# A Minibinder Against a Winged Helix-Turn-Helix Regulator

The surface covered by the binder combined an exposed β-strand with the helices beside it, and offered backbone hydrogen bonds, nonpolar side chains and scattered charges. It belonged to a winged helix-turn-helix transcriptional regulator from Nitrosocosmicus, possibly a single domain of that protein. The structures and binding effects described here, however plausible, were computed and not measured.

Target sequence: MNDRQPPPPSSSSSSPSPDPENILAILSDKPSLAILKLLDRKEYSIQQIASNLNLPVSSTYRKVNKLEHLHILKKAKIVRKDDGTDESFYTSRIDEIQISFKNNKMTCRVKNKEYSPDRIVRLWQGFK

Starting binder, 83 residues: NEESEKEKEIAKKFLEKVKKVADNLEPFIKLFEILMNLPELSAEIKKDFLEGLIEKYKKGEAKVEIDEDGEVEILIFVKEGEQ

The predicted pose of the binder on its target:
Amino acid sequence: MNDRQPPPPSSSSSSPSPDPENILAILSDKPSLAILKLLDRKEYSIQQIASNLNLPVSSTYRKVNKLEHLHILKKAKIVRKDDGTDESFYTSRIDEIQISFKNNKMTCRVKNKEYSPDRIVRLWQGFK
Amino acid sequence: NEESEKEKEIAKKFLEKVKKVADNLEPFIKLFEILMNLPELSAEIKKDFLEGLIEKYKKGEAKVEIDEDGEVEILIFVKEGEQ
């Protein structure tokens, strides 16, 4: 029985490398891939995601939380509703997934959207 | 042996689909061989991943190549309406 690797060392100041088994499971799960594509440059709540993709809300909630834990999605904003509850809106952090098979090992890397030139322009606009 | 029979059926379907959409089969054949040697993954996960990969490759949303070291590399683009 293989011991599971602990999370990457906390010394990483950039995007951590996700566990390959988790990435492959996501890539093999069609609803999770649909969520990623839906949230490309868009911000939706759990209810909106479930409605757009015709998925059960409970399943959508679990998948979105897993994707956020893996740093693939992020909360774009949190809106306090009139009834006092919070509604979180999510968006994708990544543009692509890279999978490499080297030395009989599978490694996975993700590329973040922070590299986009258009993102730099939006940050400057937000400072004004 | 039941696992081996499932994997043979997956191999046949995968290769038939790849032949229809790819000029160079070598990266896909090598990828299949590597995946079949990963016992941690169930046959269902391997099948779903390969089927999803072919669909993305057909749309130009994935690349499957062999690098300079002879290793398989896959890029999957998770963009909507980019191309």

At the outset, the binder's second strand paired with the target's strand, with backbone hydrogen bonds running from binder V72, I74, I76 and V78 to target F101, I99, I97 and D95, respectively. Binder L31, I34 and L35, on the second helix, gathered around target F101, while binder L41 and F49 covered target L24. Each design was made from the best one so far, called the template, and compared with it. All edits were to the binder.

## The helical contact and the paired strand

The first design, L41I, scored level with the template. This loop leucine had rested on target L24, and isoleucine kept that contact while reaching target P20 and E21. Binder I45 also met target E21, and binder K56 formed a hydrogen bond to the backbone of target L27. The broader contact brought no predicted benefit, so leucine stayed.

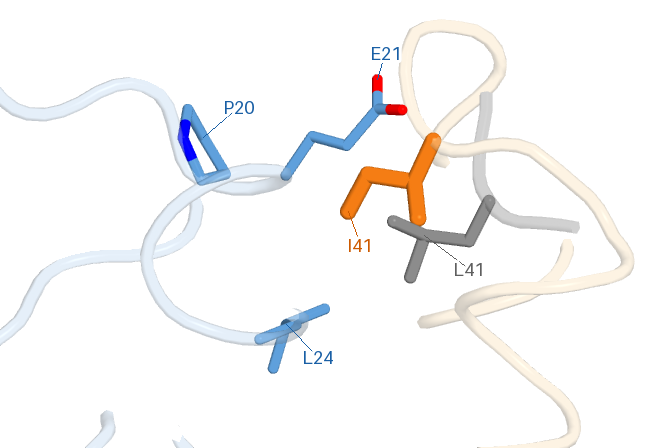
L41I beside target P20, E21 and L24, with the old side chain gray, the new one orange and target residues blue. These views use one predicted model apiece and draw its polar contacts as dashes; the text counts only contacts that most of the models share.

Together, F49Q, E73K and L75W were expected to hurt. The binder could no longer be placed reliably. In the template, F49 on the third helix had lain against target L24, L27 and I99, while strand residues E73 and L75 flanked target Q98, the glutamate hydrogen bonding to it. Putting polar glutamine into a hydrophobic cluster was a plausible cause, although the charge reversal and the bulky tryptophan could not be excluded.

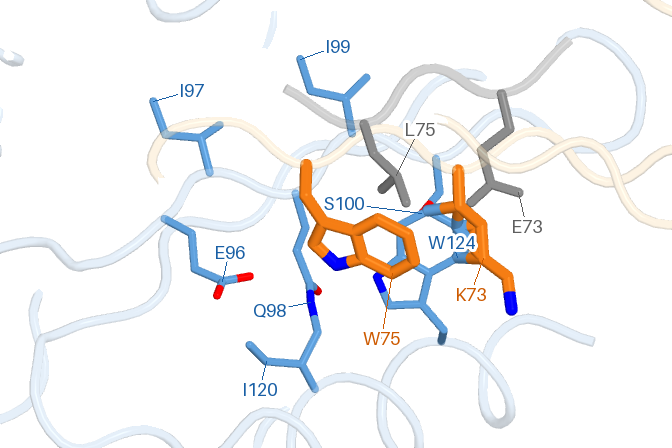
L75W and E73K along target E96 to S100, with target I120 and W124.

With L75T and V78F, the modelled interface improved greatly. At the strand's end, valine had touched target L36, I94 and D95. Phenylalanine kept these contacts and the backbone bond to D95, and extended to target L33, E96 and I97. Position 75 moved from target Q98 to E96, a polar neighbor suited to threonine. The ring probably filled a hydrophobic recess more completely, though neither edit was tested alone. This design became the template.

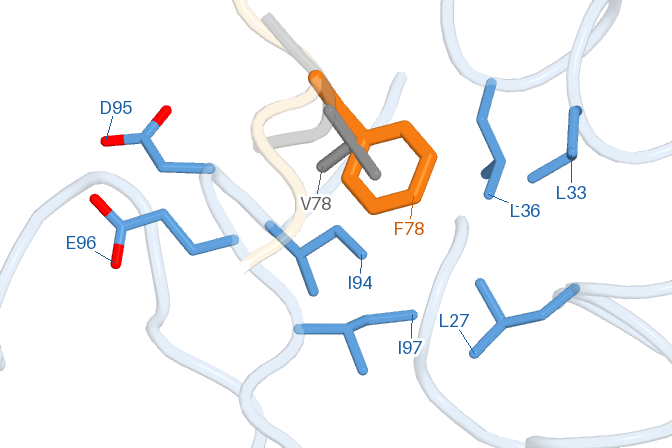
V78F among target L27, L33, L36 and I94 to I97.

## The second helix and the end of the strand

The combination L31F, L35M and E61Y scored below the template. F31 still met target F101, but M35 left that ring and only grazed target L24. In a binder loop, tyrosine gave up the salt bridge from E61 to target K37 and found no lasting partner. Binder E82 approached K37, but binder I45, F78 and K79 lost contact with target L24, L33 and D95, respectively. The cost could not be traced to one edit.

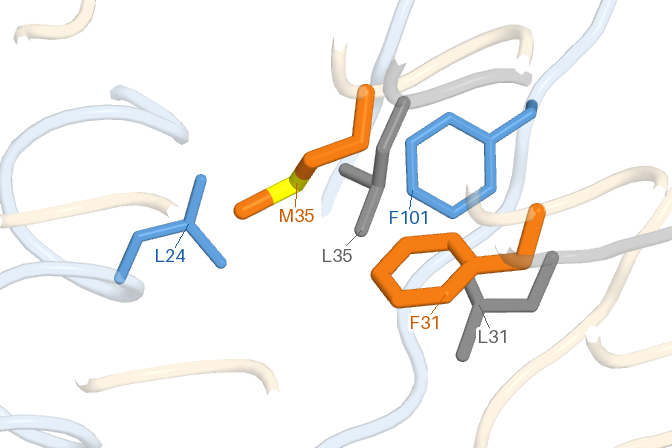
L31F and L35M with target L24 and F101.

F78V with K79N was computed to be strongly unfavorable. No dependable arrangement of the complex emerged. The edits removed the ring from between the target's helix and strand, along with a lysine that had lain against acidic target D95. The result was consistent with a need for phenylalanine, but the lysine may also have mattered.

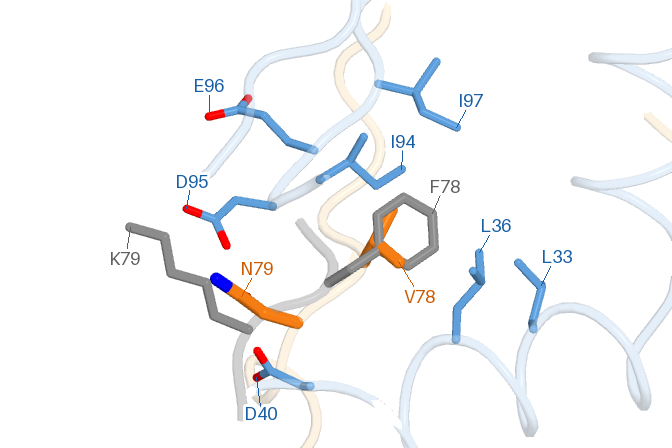
F78V and K79N near target L33, L36, D40 and I94 to I97.

The modelled interface also deteriorated sharply with E73V, F78Y and K79L. The binder's position again became uncertain. Valine could not preserve the hydrogen bond from E73 to target Q98, tyrosine brought a hydroxyl to the largely nonpolar site around target L36, and leucine removed the positive charge beside target D95. Any of these could have contributed.

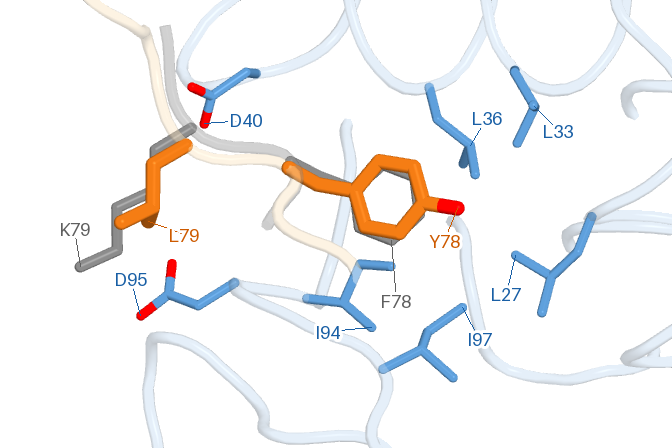
F78Y and K79L near target L27, L33, L36, D40, I94, D95 and I97.

## The middle of the strand and the neighboring helices

E73K alone was computed to be neutral. Lysine stayed against target Q98 without the glutamate's hydrogen bond. Elsewhere, binder I45 left target L24, and binder E40 came near the like-charged target E21. Position 73 evidently tolerated either charge, which pointed toward F49Q or L75W as the source of the second design's decline.

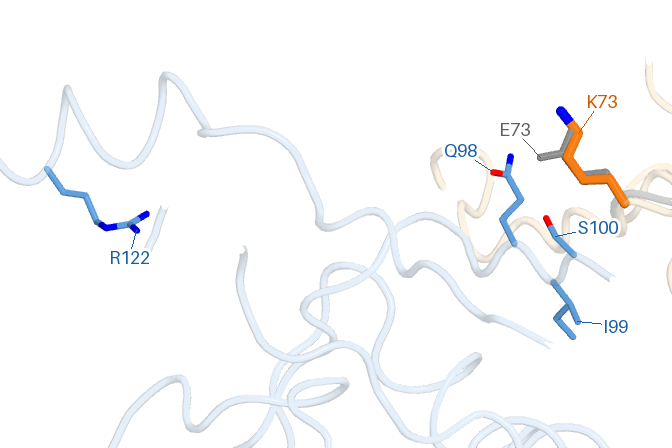
E73K with target Q98, I99, S100 and R122.

K56R and I76V scored about the same as the template. On the third helix, arginine only brushed target L33, where lysine had made firmer contact. The smaller valine preserved both the contact with target L27 and the backbone bond to target I97, as might be expected of another β-branched residue suited to strands. The pair was not carried forward.

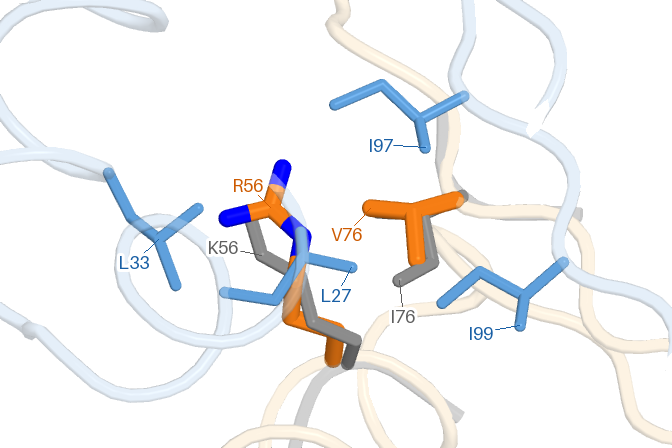
I76V and K56R with target L27, L33, I97 and I99.

Little change was expected from L38F, L41I and I45E. Loop residue L38 had skimmed target F101 and N104, whereas phenylalanine settled against target F101 and M106. I41 remained on target L24, but E45 left it and lay loosely by target S28. The salt bridge from binder E61 to target K37 also disappeared. Gains and losses may have cancelled, and the template stood.

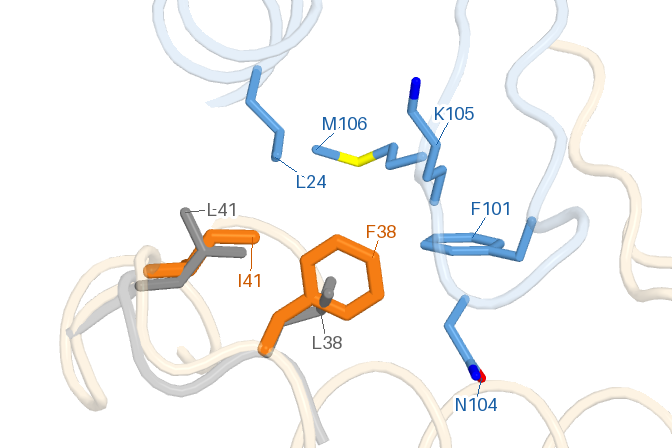
L38F and L41I with target L24, F101 and N104 to M106.

The design carrying N37Y, K56R and I74K scored far below the template. Its placement on the target was unresolved. Binder N37 had only grazed target N104, and K56R had already appeared in a neutral design. Suspicion therefore fell on I74K, which put a charge where isoleucine had touched target F101 and bonded to the backbone of target I99. Burying lysine is generally costly, though this edit was never isolated.

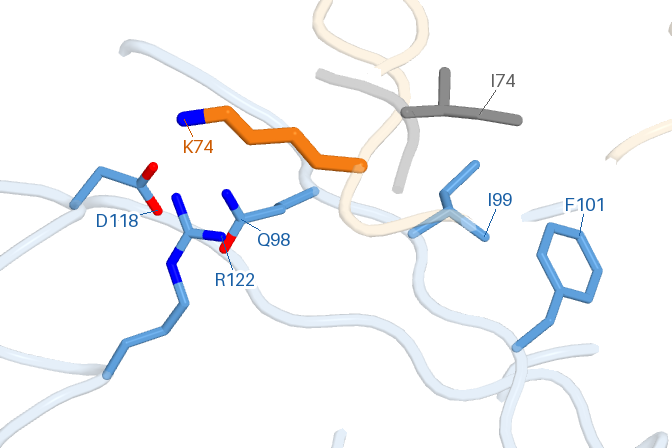
I74K, laid onto the earlier design's pose, with target Q98, I99, F101, D118 and R122.

## The two ends of the strand and the tail

On its own, E71N was expected to help. At the start of the binder's strand, glutamate had touched target F101 and K102, and the shorter, neutral asparagine touched only K102. Binder I45 and I74 also lost contact with target L24 and F101, respectively. The contacts did not explain the gain, but N71 entered the template.

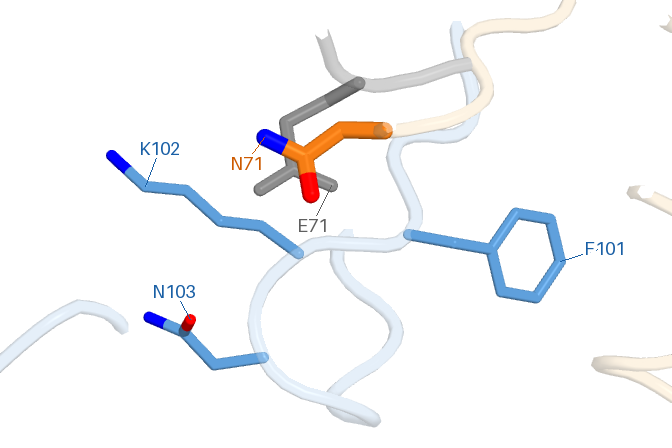
E71N beside target F101, K102 and N103.

The single edit F78Y was computed to be highly unfavorable. Tyrosine retained the backbone bond to target D95 and the contacts with target L36, I94, D95 and I97, losing only target E96. Since the two side chains differ by just a hydroxyl, the likely explanation was that the recess had no room or no hydrogen-bonding partner for it. This edit could also have accounted for much of the decline when it accompanied E73V and K79L.

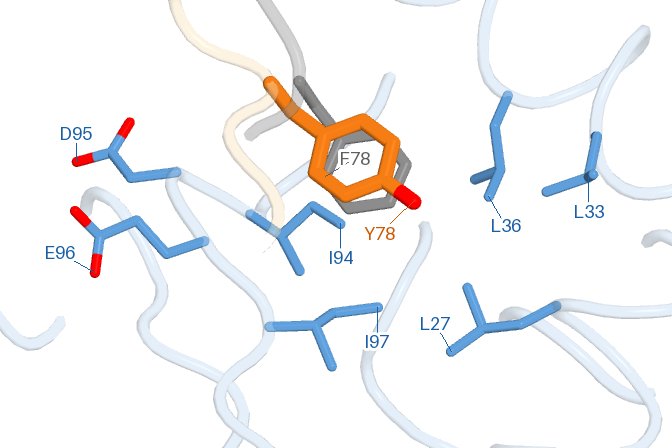
F78Y among target L27, L33, L36 and I94 to I97.

L35W, E73Y and Q83Y left the modelled interface about as good as before. Tryptophan bridged target F101 and L24, while binder L41 lost L24. Y73 rested on target S100, where glutamate had by now made only slight contact, and position 83 remained free. Binder I74 regained target F101, and binder T75 hydrogen bonded to target Q98. The larger rings were accommodated without predicted benefit and were not kept.

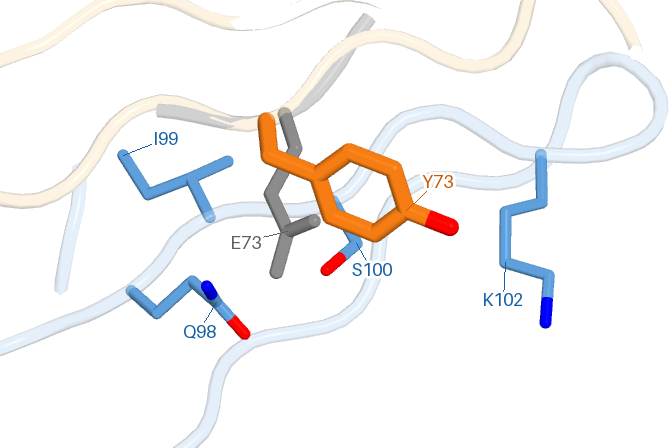
E73Y with target Q98, I99, S100 and K102.

By itself, Q83Y also scored on a par with the template. Neither side chain at the binder's C-terminus engaged the target steadily, so the ring apparently had nothing to act on. Binder I74 again returned to target F101, and the template was unchanged.

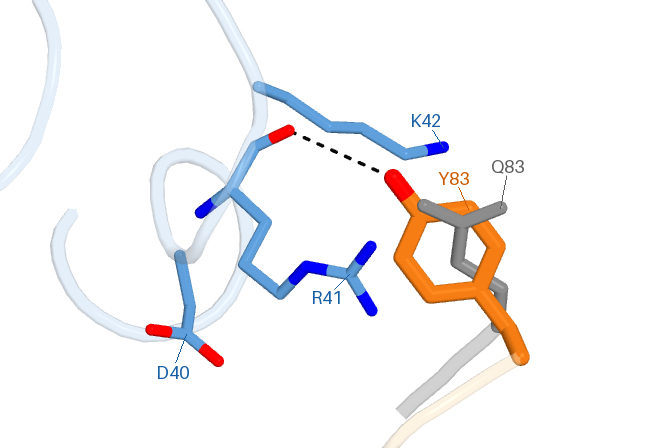
Q83Y with target D40, R41 and K42.

## The nonpolar patches along the strand

L38F, F49H and E80Q were computed to be unfavorable. Position 38 shifted from target F101 to M106, and Q80 drew closer to target D40, forming a hydrogen bond involving the backbone. H49 stayed on target L24, bonded to its backbone and met target S28, but lost target L27 and I99. As with glutamine earlier, a more polar residue at 49 seemed a poor exchange for hydrophobic coverage, though both appeared only alongside other edits.

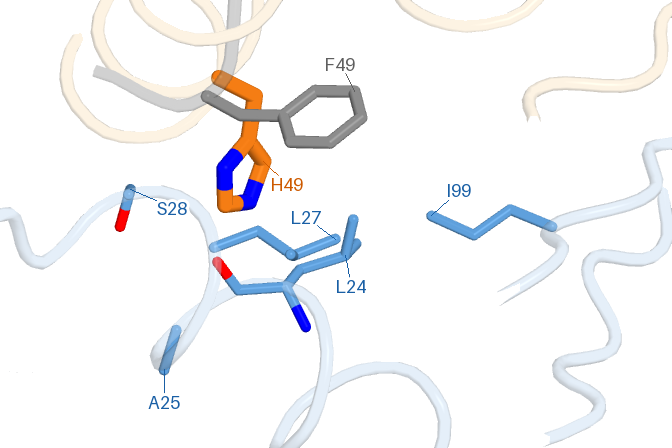
F49H with target L24, A25, L27, S28 and I99.

With I34R, I45F and V72T, the modelled interface deteriorated. R34 and T72 both remained against target F101, and the backbone bond from position 72 survived. F45 reached target L24 and A25, where isoleucine had only brushed target S28. Binder L38 gained target M106, while binder L35 lost F101. Surrounding that aromatic ring with more polar groups may have outweighed the added contacts.

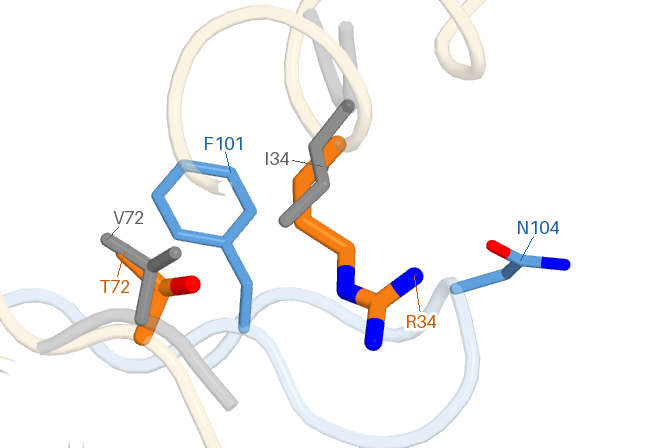
V72T and I34R with target F101 and N104.

F78W paired with E80F was expected to hurt. The binder shifted along the target strand. W78 now bonded to the backbone of target I97 and lay against target L27, L33 and I99. F80, replacing a glutamate loosely beside target D40, took over the recess at target L36 and the bond to target D95. Binder L35, F49 and N71 lost target F101, I99 and K102, respectively, despite new contacts elsewhere. Tryptophan may have been too large, or the recess may have drawn in the new phenylalanine.

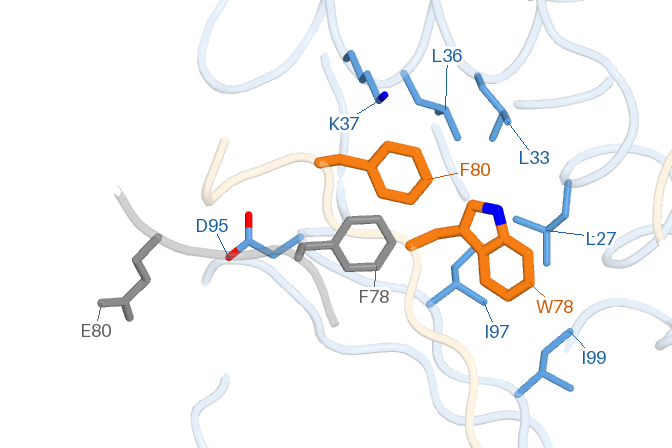
F78W and E80F, with the old binder laid onto the new pose, near target L27, L33, L36, K37, D95, I97 and I99.

L31D with V72I scored below the template. Isoleucine preserved the valine's contact and backbone bond with target F101. Aspartate, however, lost the leucine's hold on that ring, and binder I34 lost it as well. A short, charged side chain in this nonpolar cluster was the likelier cause.

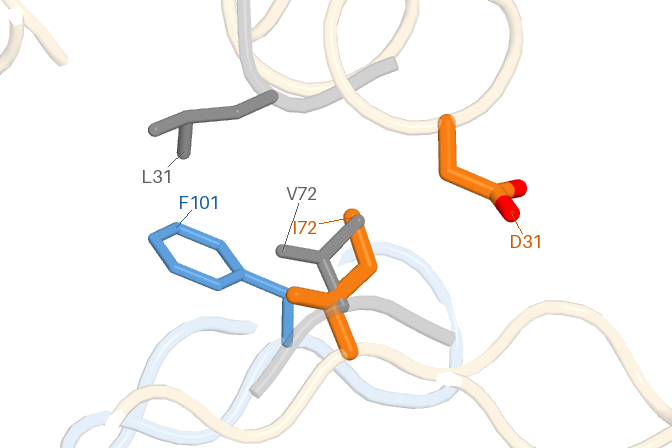
V72I and L31D around target F101.

## The paired strand

E73T, I74V and I76V were computed to be favorable. Where glutamate had made only glancing contacts, T73 lay against target Q98 and hydrogen bonded to target S100. Both valines kept their backbone bonds, to target I99 and I97, and V76 still touched target L27. Binder T75 gained a hydrogen bond to target Q98 and binder I45 regained target L24, while binder F49 and V72 lost side-chain contact with target I99 and F101, respectively. Compact, strand-favoring residues may have fitted the paired strands better, but the credit belonged to the set, which was retained.

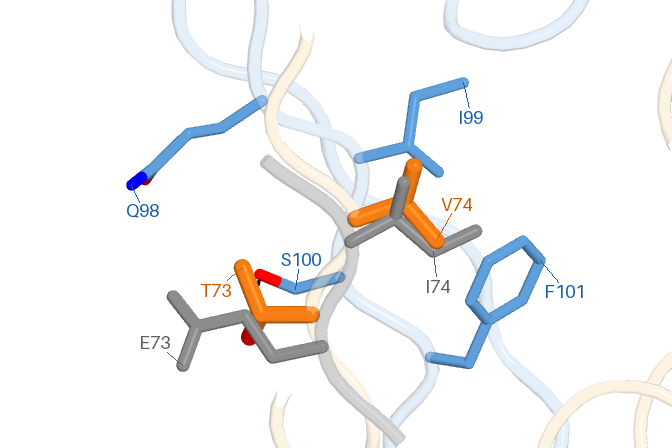
E73T and I74V along target Q98, I99, S100 and F101.

## The whole interface

This last design was the best overall and scored far above the start, with a confidently predicted interface. It carried E71N, E73T, I74V, T75 in place of L75, I76V and V78F.

Final binder: NEESEKEKEIAKKFLEKVKKVADNLEPFIKLFEILMNLPELSAEIKKDFLEGLIEKYKKGEAKVEIDEDGNVTVTVFFKEGEQ

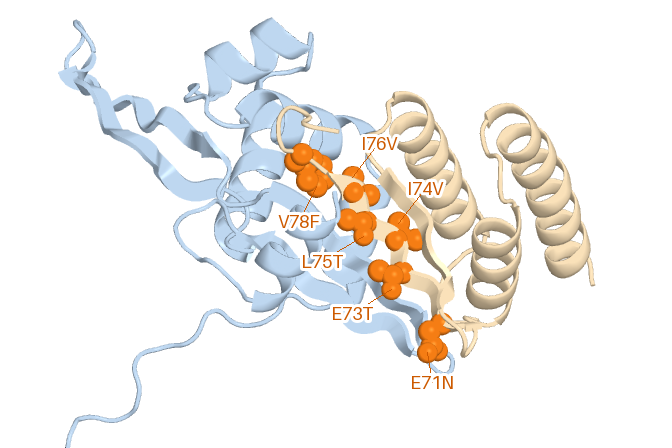
The final complex, with the target pale blue, the binder pale orange and side chains that differ from the start shown as orange spheres.

The predictions favored a binder that paired its backbone with target D95 to F101 through positions 72, 74, 76 and 78. They preferred compact hydrophobic side chains at 72, 74 and 76, with threonines at 73 and 75 facing polar target E96, Q98 and S100, and asparagine at 71. The clearest side-chain preference was for phenylalanine at 78, among target L33, L36, I94 and I97. Alongside the strand, the favored designs kept binder L31, I34, L35 and L38 around target F101, and binder F49 over target L24 and L27.

The predictions argued most directly against tyrosine at 78. Evidence from combined edits also counted against valine or tryptophan there, a competing phenylalanine at 80, charges at 31, 34 or 74, and polar residues at 49. Extra contacts at the margins, or an aromatic residue on the free tail, brought no predicted gain.